The target was 3-hydroxyacyl-ACP dehydratase from Arcobacteraceae.

Target sequence: MEGLYHILDSKVSESLIEYEIQLTDEKHPIFQAHFPNNHLLPGFLHIDIASKLLDKELSKITKAKFLQAILPLDKILFIIEKKEQNYKIITKKDNKKCSEFIFVTR

Starting minibinder sequence: DKKLVELFLFLFFGAKSPESVDLSNFPLFKNRKRPTLITARVDDSDEFVIFIVKDNKLYLEESNLKPVKFSDLTIEIDLDAEQ

Co-folded model of the target and the binder:
């Protein structure tokens, strides 16, 4: 997981958190393992990255959808909106949704 | 049936089989006291696949999936599942 992405920008408010990240190139072990001829970010790693950006203790992830792959060198916007005790996350590439899910905190 | 579960493992976990999932790449699952239940359901259908993470291993619990697009799945992960 080290060196998989770096944060380009962040905007944090009480109810809305935005991070722009850039994925590393295809030489990273994650992309080499997934996969030698078709490098993509496994769907669960969208969730894992979001969990680290939010840094809250989670009990459940719900309504997760994966619509478009995230690739090496992609710039991805993570939009995290607080809704009561839950957080809605949307990931976007070029203003198109890649994935979305809801975090339920402990 | 087998091939569709393999596609889910491939796209979601980046793995060829439940046994080949390297959980060190997924810190969210590590060192939990309770099992993690992962359910993927086909939109507008009764088709699904269920995995359990227990004792740092991934197990396929149940599946009745037919050919589907990965984008047709809605996934839930219960990190504090009952035993």
């Amino acid at each position: 997981m080290e060196g998989l992405y770096h944060i380009l920008d962040s905007k944090v408010s009480e109810s809305l958190i935005e991070y722009e990240i850039q994925l590393t190139d295809e030489k990273h072990p994650i992309f080499q393992a997934h996969f030698p001829n078709n490098h993509l970010l496994p769907g669960f790693l969208h969730i894992d990255i979001a969990s680290k950006l939010l840094d809250k203790e989670l009990s459940k992830i719900t309504k997760a959808k994966f619509l478009q792959a995230i690739l090496p060198l992609d710039k991805i916007l993570f939009i995290i909106e607080k809704k009561e005790q839950n957080y809605k996350i949307i990931t976007k590439k070029d203003n198109k949704k890649c994935s979305e899910f809801i975090f339920v905190t402990r | 049936d087998k091939k569709l579960v393999e596609l889910f493992l491939f796209l979601f976990f980046g793995a060829k089989s439940p046994e080949s999932v390297d959980l060190s790449n997924f810190p969210l699952f590590k060192n939990r006291k309770r099992p993690t239940l992962i359910t993927a359901r086909v939109d507008d259908s009764d088709e699904f696949v269920i995995f359990i993470v227990k004792d740092n291993k991934l197990y396929l619990e149940e599946s009745n999936l037919k050919p589907v697009k990965f984008s047709d799945l809605t996934i839930e992960i219960d990190l504090d599942a009952e035993q």

All structures and binding outcomes described here were predicted by computer, and none was measured.

The first mutant, S71A+L73Q+L79Q, ranked far below its parent, the starting design. Binder S71 and L73 had both made backbone hydrogen bonds to target K65, and neither replacement held on to the target. L79 had rested against target L58, S59 and I61 and paired with the S59 backbone, whereas Q79 kept only the I61 contact. The whole binder also shifted. Loosening both ends of this stretch may have let it slide, but no single edit could be blamed.

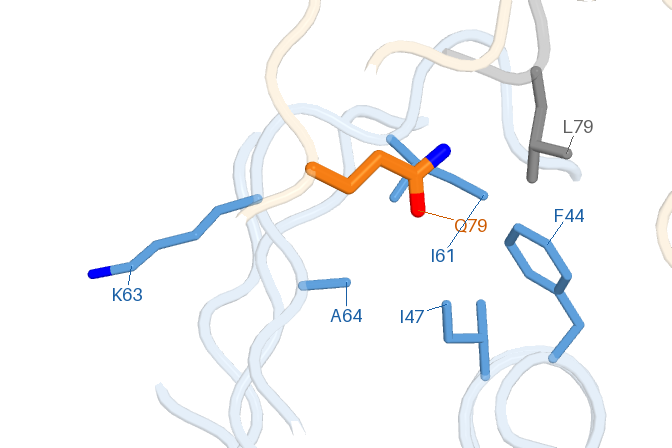
L79Q near target F44, I47 and I61, with the old binder overlaid on the new pose, the old side chain in gray, the new one in orange and target residues in blue. Here and below, any dashes link polar atoms that lie close in one sampled model; the text goes by what most predictions agree on, which may be fewer bonds.

F29N was predicted to be harmless, ranking about level with the parent, and was not kept. Binder F29 had leaned on target F44, and the small, polar asparagine let go of it. Binder L28 and I77 also lost touch with that ring, and F26 with target L45. An aromatic residue at position 29 thus seemed dispensable, although the contacts did not explain why these losses cost so little.

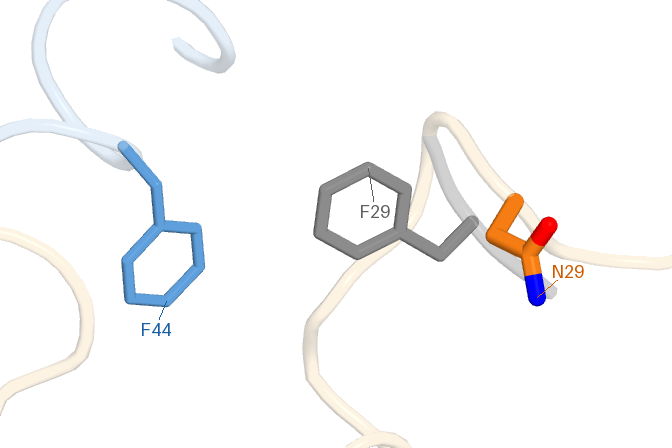
F29N beside target F44.

I75A was predicted to impair binding severely. Alanine preserved the binder strand's backbone hydrogen bond with target A64 but no longer reached target F66. In the binder's first helix, F12 lost side contacts with target G43 and I47, and G14 its bond to target H34, while other contacts formed. This single edit suggested that backbone pairing was not enough: the strand also needed a sizable hydrophobic side chain here.

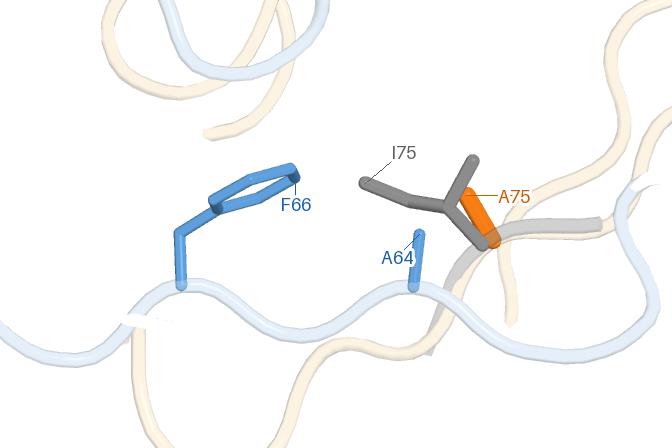
I75A with target A64 and F66.

F29Y+L79Q ranked much lower than the parent. Binder Y29 only grazed target F44, while Q79 kept its backbone bond with target S59 and its contact with target L58 but left target I61. Since position 29 had tolerated asparagine, the likelier cause was a polar amide where leucine had met two aliphatic side chains. A penalty from the tyrosine hydroxyl could not be excluded.

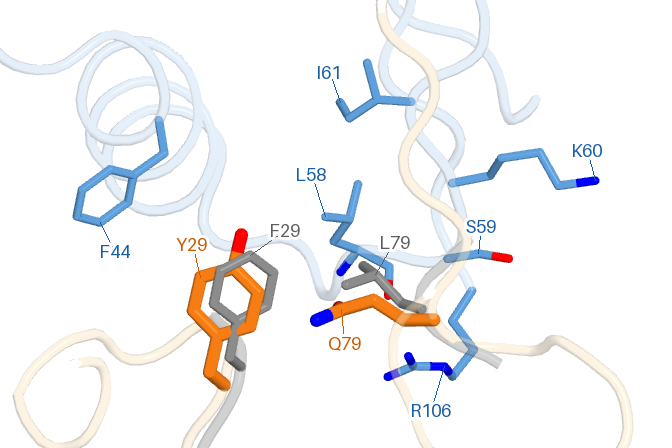
L79Q and F29Y with target F44, L58, S59 and I61.

L11F was predicted to be harmful. The binder's backbone hydrogen bond with target G43 survived and the new ring reached target L40, but binder I77 lost contact with target F44. That loss had been tolerated in F29N, so it was not a sufficient explanation. The bulkier side chain may simply have fitted less comfortably, despite adding a contact.

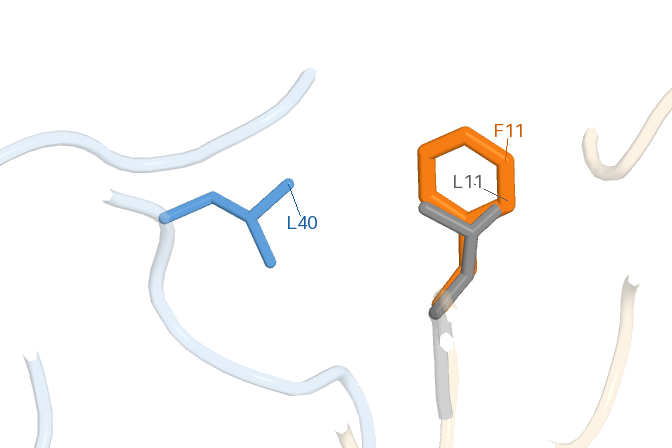
L11F next to target L40.

With F10L, the ranking was essentially unchanged and the parent stayed. Leucine lay against target F35 just as phenylalanine had, which suggested that this contact needed hydrophobic surface more than a second aromatic ring.

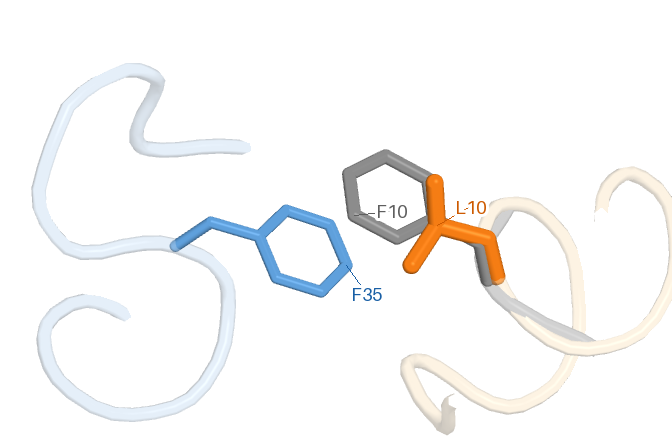
F10L next to target F35.

D80A was predicted to be harmless and was not carried forward. Binder D80 had touched target S59 and formed a salt bridge with target R106, and alanine replaced these with a backbone hydrogen bond to the same arginine. Contacts elsewhere were both gained and lost. The salt bridge therefore appeared replaceable, as charge pairs often are when water competes for them.

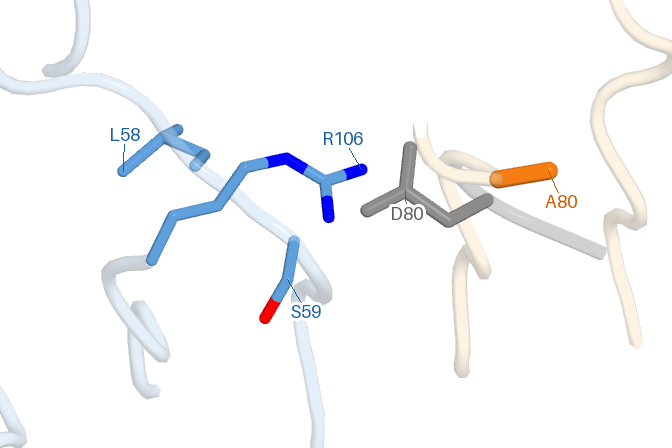
D80A with target L58, S59 and R106.

D44G+E76D ranked higher and became the new parent. Binder position 44 had no lasting contact with the target before or after. E76 had lain along target K60 and T62, forming a salt bridge with the lysine, whereas the shorter D76 hydrogen-bonded to the backbone of target K63. A bond to a fixed backbone may have secured the strand better than a bridge to a flexible lysine. Glycine might also have eased the binder's loop, so the credit remained unassigned.

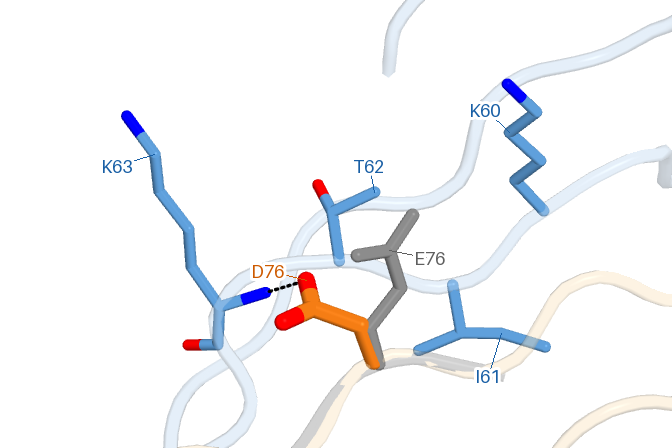
E76D alongside target K60, T62 and K63.

F26D+D76L was predicted to destabilize the complex greatly. Binder F26 had covered target F44 and L45. Aspartate kept only the F44 contact and brought its negative charge close to target D48. Meanwhile, L76 touched target T62 but, lacking a polar side chain, gave up the bond to target K63. Charge repulsion, lost hydrophobic cover and the missing hydrogen bond were all plausible contributors.

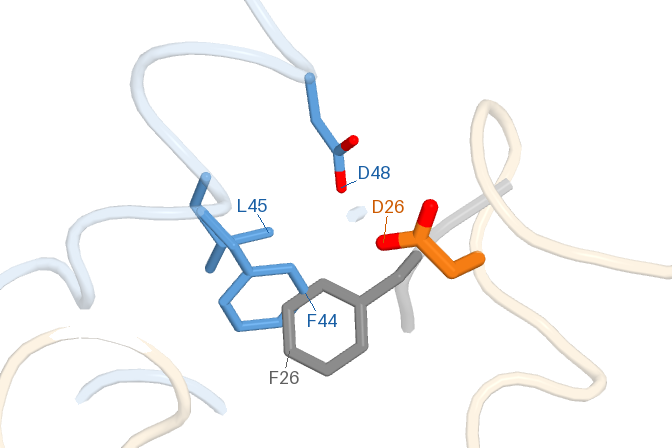
F26D with target F44, L45 and D48.

F13Y+G14E+L28V ranked worse than the parent. Binder Y13 gained a contact with target I30, E14 exchanged glycine's bond to target H34 for contact with target A33, and the shorter V28 withdrew from target F44. Binder L11 and F12, though unedited, both lost their backbone hydrogen bonds with target G43. Glycine can adopt backbone angles that other residues resist, so replacing it may have disturbed the end of the helix, but that edit was not tested alone.

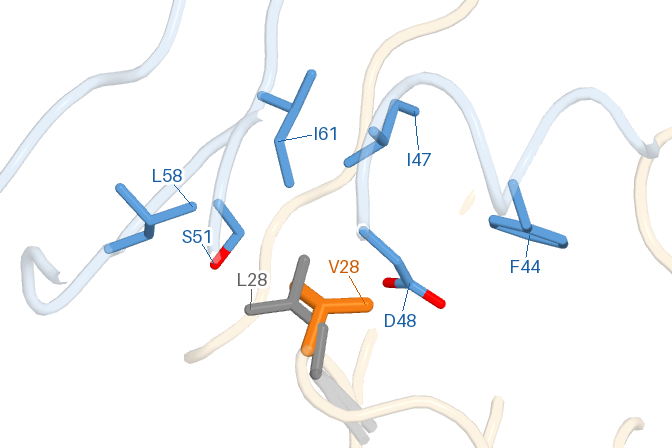
L28V among target F44, D48, L58 and I61.

F13E+F26D+I77R ranked far worse, and the binder could not be placed reliably on the target, leaving no new contacts to interpret. In the parent, F13 had only brushed target H34 and P42, but F26 had met target F44 and L45, and I77 target F44 and I61. Putting charges against this largely nonpolar surface was probably costly, because charged groups are hard to strip of water.

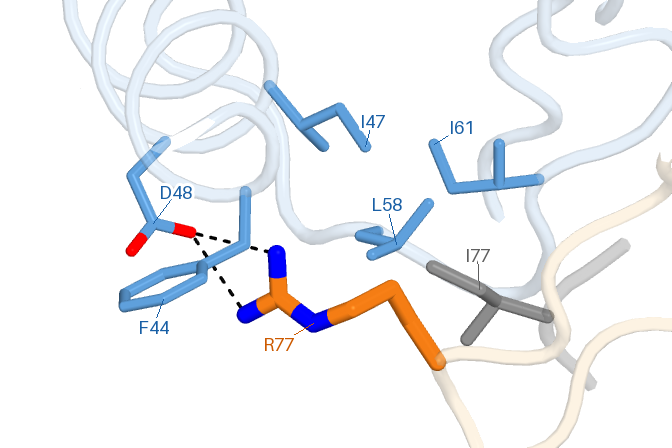
I77R with target F44, I47, D48 and I61.

F29L was predicted to improve binding and joined D44G+E76D in the parent. Leucine maintained the contact with target F44. Nearby, binder P27 gained a contact with target M1, and binder R32 lost a hydrogen bond to the backbone of target L58. Given that asparagine had been neutral here, leucine may have offered a useful compromise, keeping hydrophobic contact while letting the loop settle without a bulky ring.

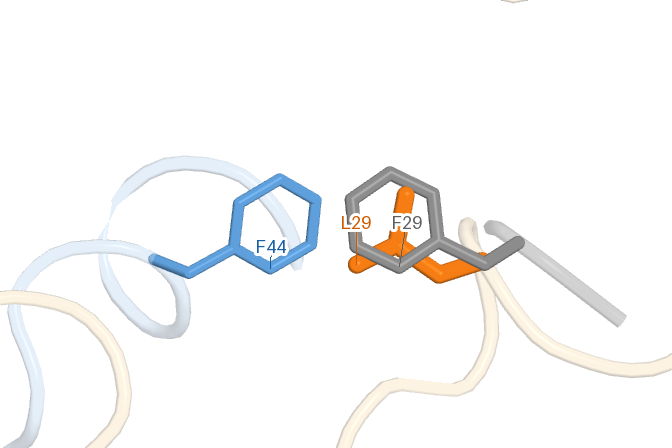
F29L beside target F44.

D43S+I77V ranked alongside the parent, which was retained. Binder S43 gave up the salt bridge with target K65. V77 lost target F44 but still touched target I61 and paired with its backbone. Unless the edits offset each other, this was another dispensable salt bridge, and position 77 could accept a smaller hydrophobic residue.

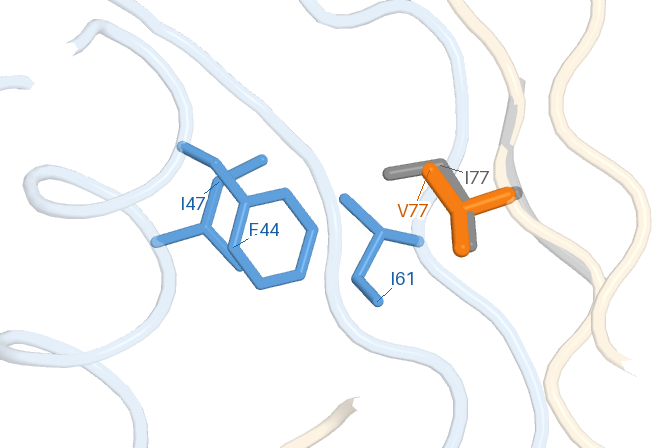
I77V with target F44, I47 and I61.

F70I+I75V+I77V was predicted to impair binding. Binder F70 and I75 had both pressed against target F66, but I70 only skimmed it and V75 lost it, along with a backbone bond to target K63. V77 again kept target I61 and lost target F44. Because I77V had been tolerated in the preceding mutant, uncovering target F66 was the likelier cause, in agreement with I75A.

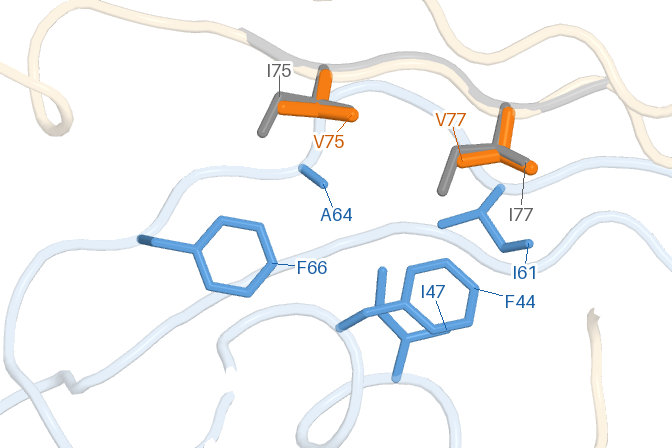
I77V and I75V with target F44, I61, A64 and F66.

L4G+F12M+D80E was predicted to stabilize the complex, and all three edits passed into the parent. Binder position 4 did not engage the target in either form. M12 reproduced phenylalanine's backbone bonds with target G43 and F44 and its contacts with those residues and target F66. The longer E80 kept the salt bridge with target R106 and now also lay against that residue. Elsewhere, binder F70 reached target G43 and binder S71 gained a backbone bond with target F66. Slightly closer seating may have explained the gain, but its source was not isolated.

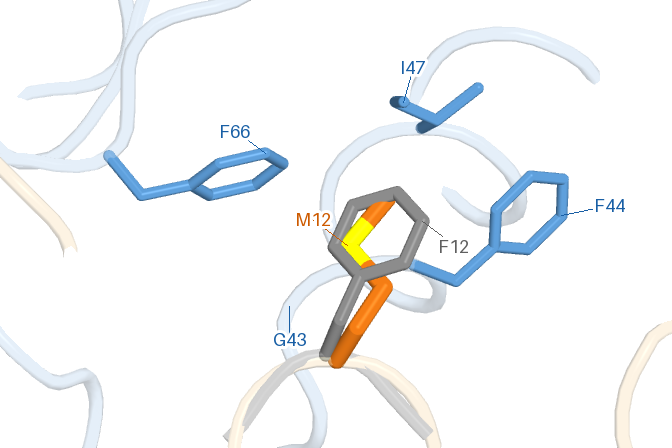
F12M among target G43, F44, I47 and F66.

M12F+L23F was predicted to be harmless and left the parent in place. The restored binder F12 kept methionine's contacts and added target I47, while position 23 remained off the interface. Binder S71 lost its backbone bond with target F66, and F26 its contact with target P42. Either side chain apparently suited position 12, which cautioned against crediting methionine alone for the preceding gain.

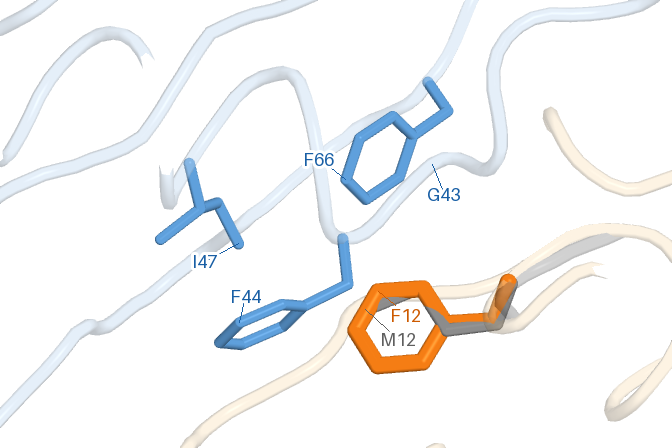
M12F among target G43, F44, I47 and F66.

F70Y+D76L+L79M ranked far lower than the parent. Binder Y70 stayed on target F66 but traded target G43 for L67 and Q68. L76 again touched target T62 in place of bonding to the K63 backbone. M79 kept target L58 and I61 and the backbone bond with target S59, though it no longer rested against that serine. Both mutants containing D76L had fared very poorly, which cast suspicion on it, but each carried other edits too.

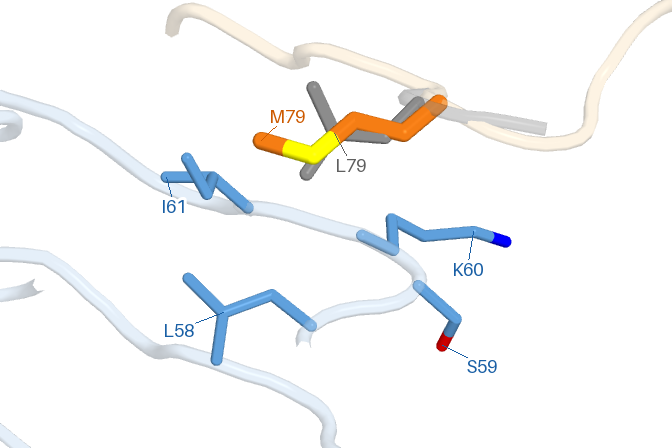
L79M with target L58, S59 and I61.

The best design overall was L4G+F12M+F29L+D44G+E76D+D80E. It ranked far higher than the starting design, and its interface was predicted with confidence.

Final minibinder sequence: DKKGVELFLFLMFGAKSPESVDLSNFPLLKNRKRPTLITARVDGSDEFVIFIVKDNKLYLEESNLKPVKFSDLTIDIDLEAEQ

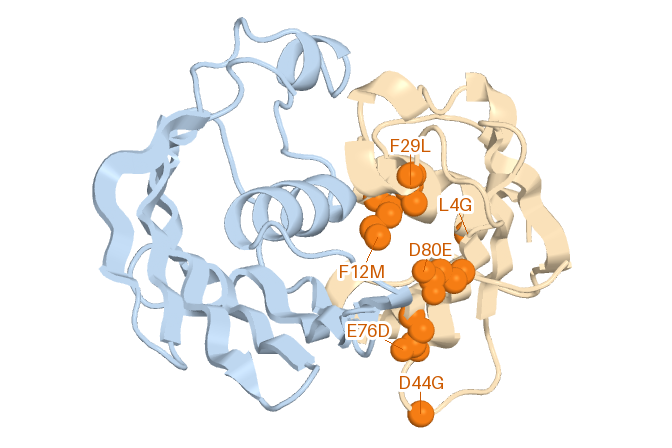
The whole final complex, with the target in pale blue, the binder in pale orange and side chains that differ from the start as orange spheres.

Taken together, the predictions favored a binder that paired its backbone with the target's S59 to F66 stretch and supported that pairing with hydrophobic side chains. Isoleucine at binder position 75, against target F66, had the clearest support. Combined edits also pointed to phenylalanine at 70, isoleucine or valine at 77, leucine at 79, and aspartate at 76 to bond with the backbone of target K63. On the binder's helix, the favored designs kept backbone bonds from positions 11 and 12 to target G43 and F44, with leucine at 11, methionine or phenylalanine at 12, and phenylalanine or leucine at 10. In the following loop, binder F26, L28 and L29 gave target F44 its preferred hydrophobic cover.

The predictions argued against shrinking binder I75 or enlarging L11. Less directly, they disfavored charges at binder positions 26 and 77, glutamine at 79, leucine at 76, and changes that pulled the helix away from target G43. Individual salt bridges appeared negotiable, so the priority they suggested was to preserve backbone pairing and a snug hydrophobic fit around target F44, I61 and F66.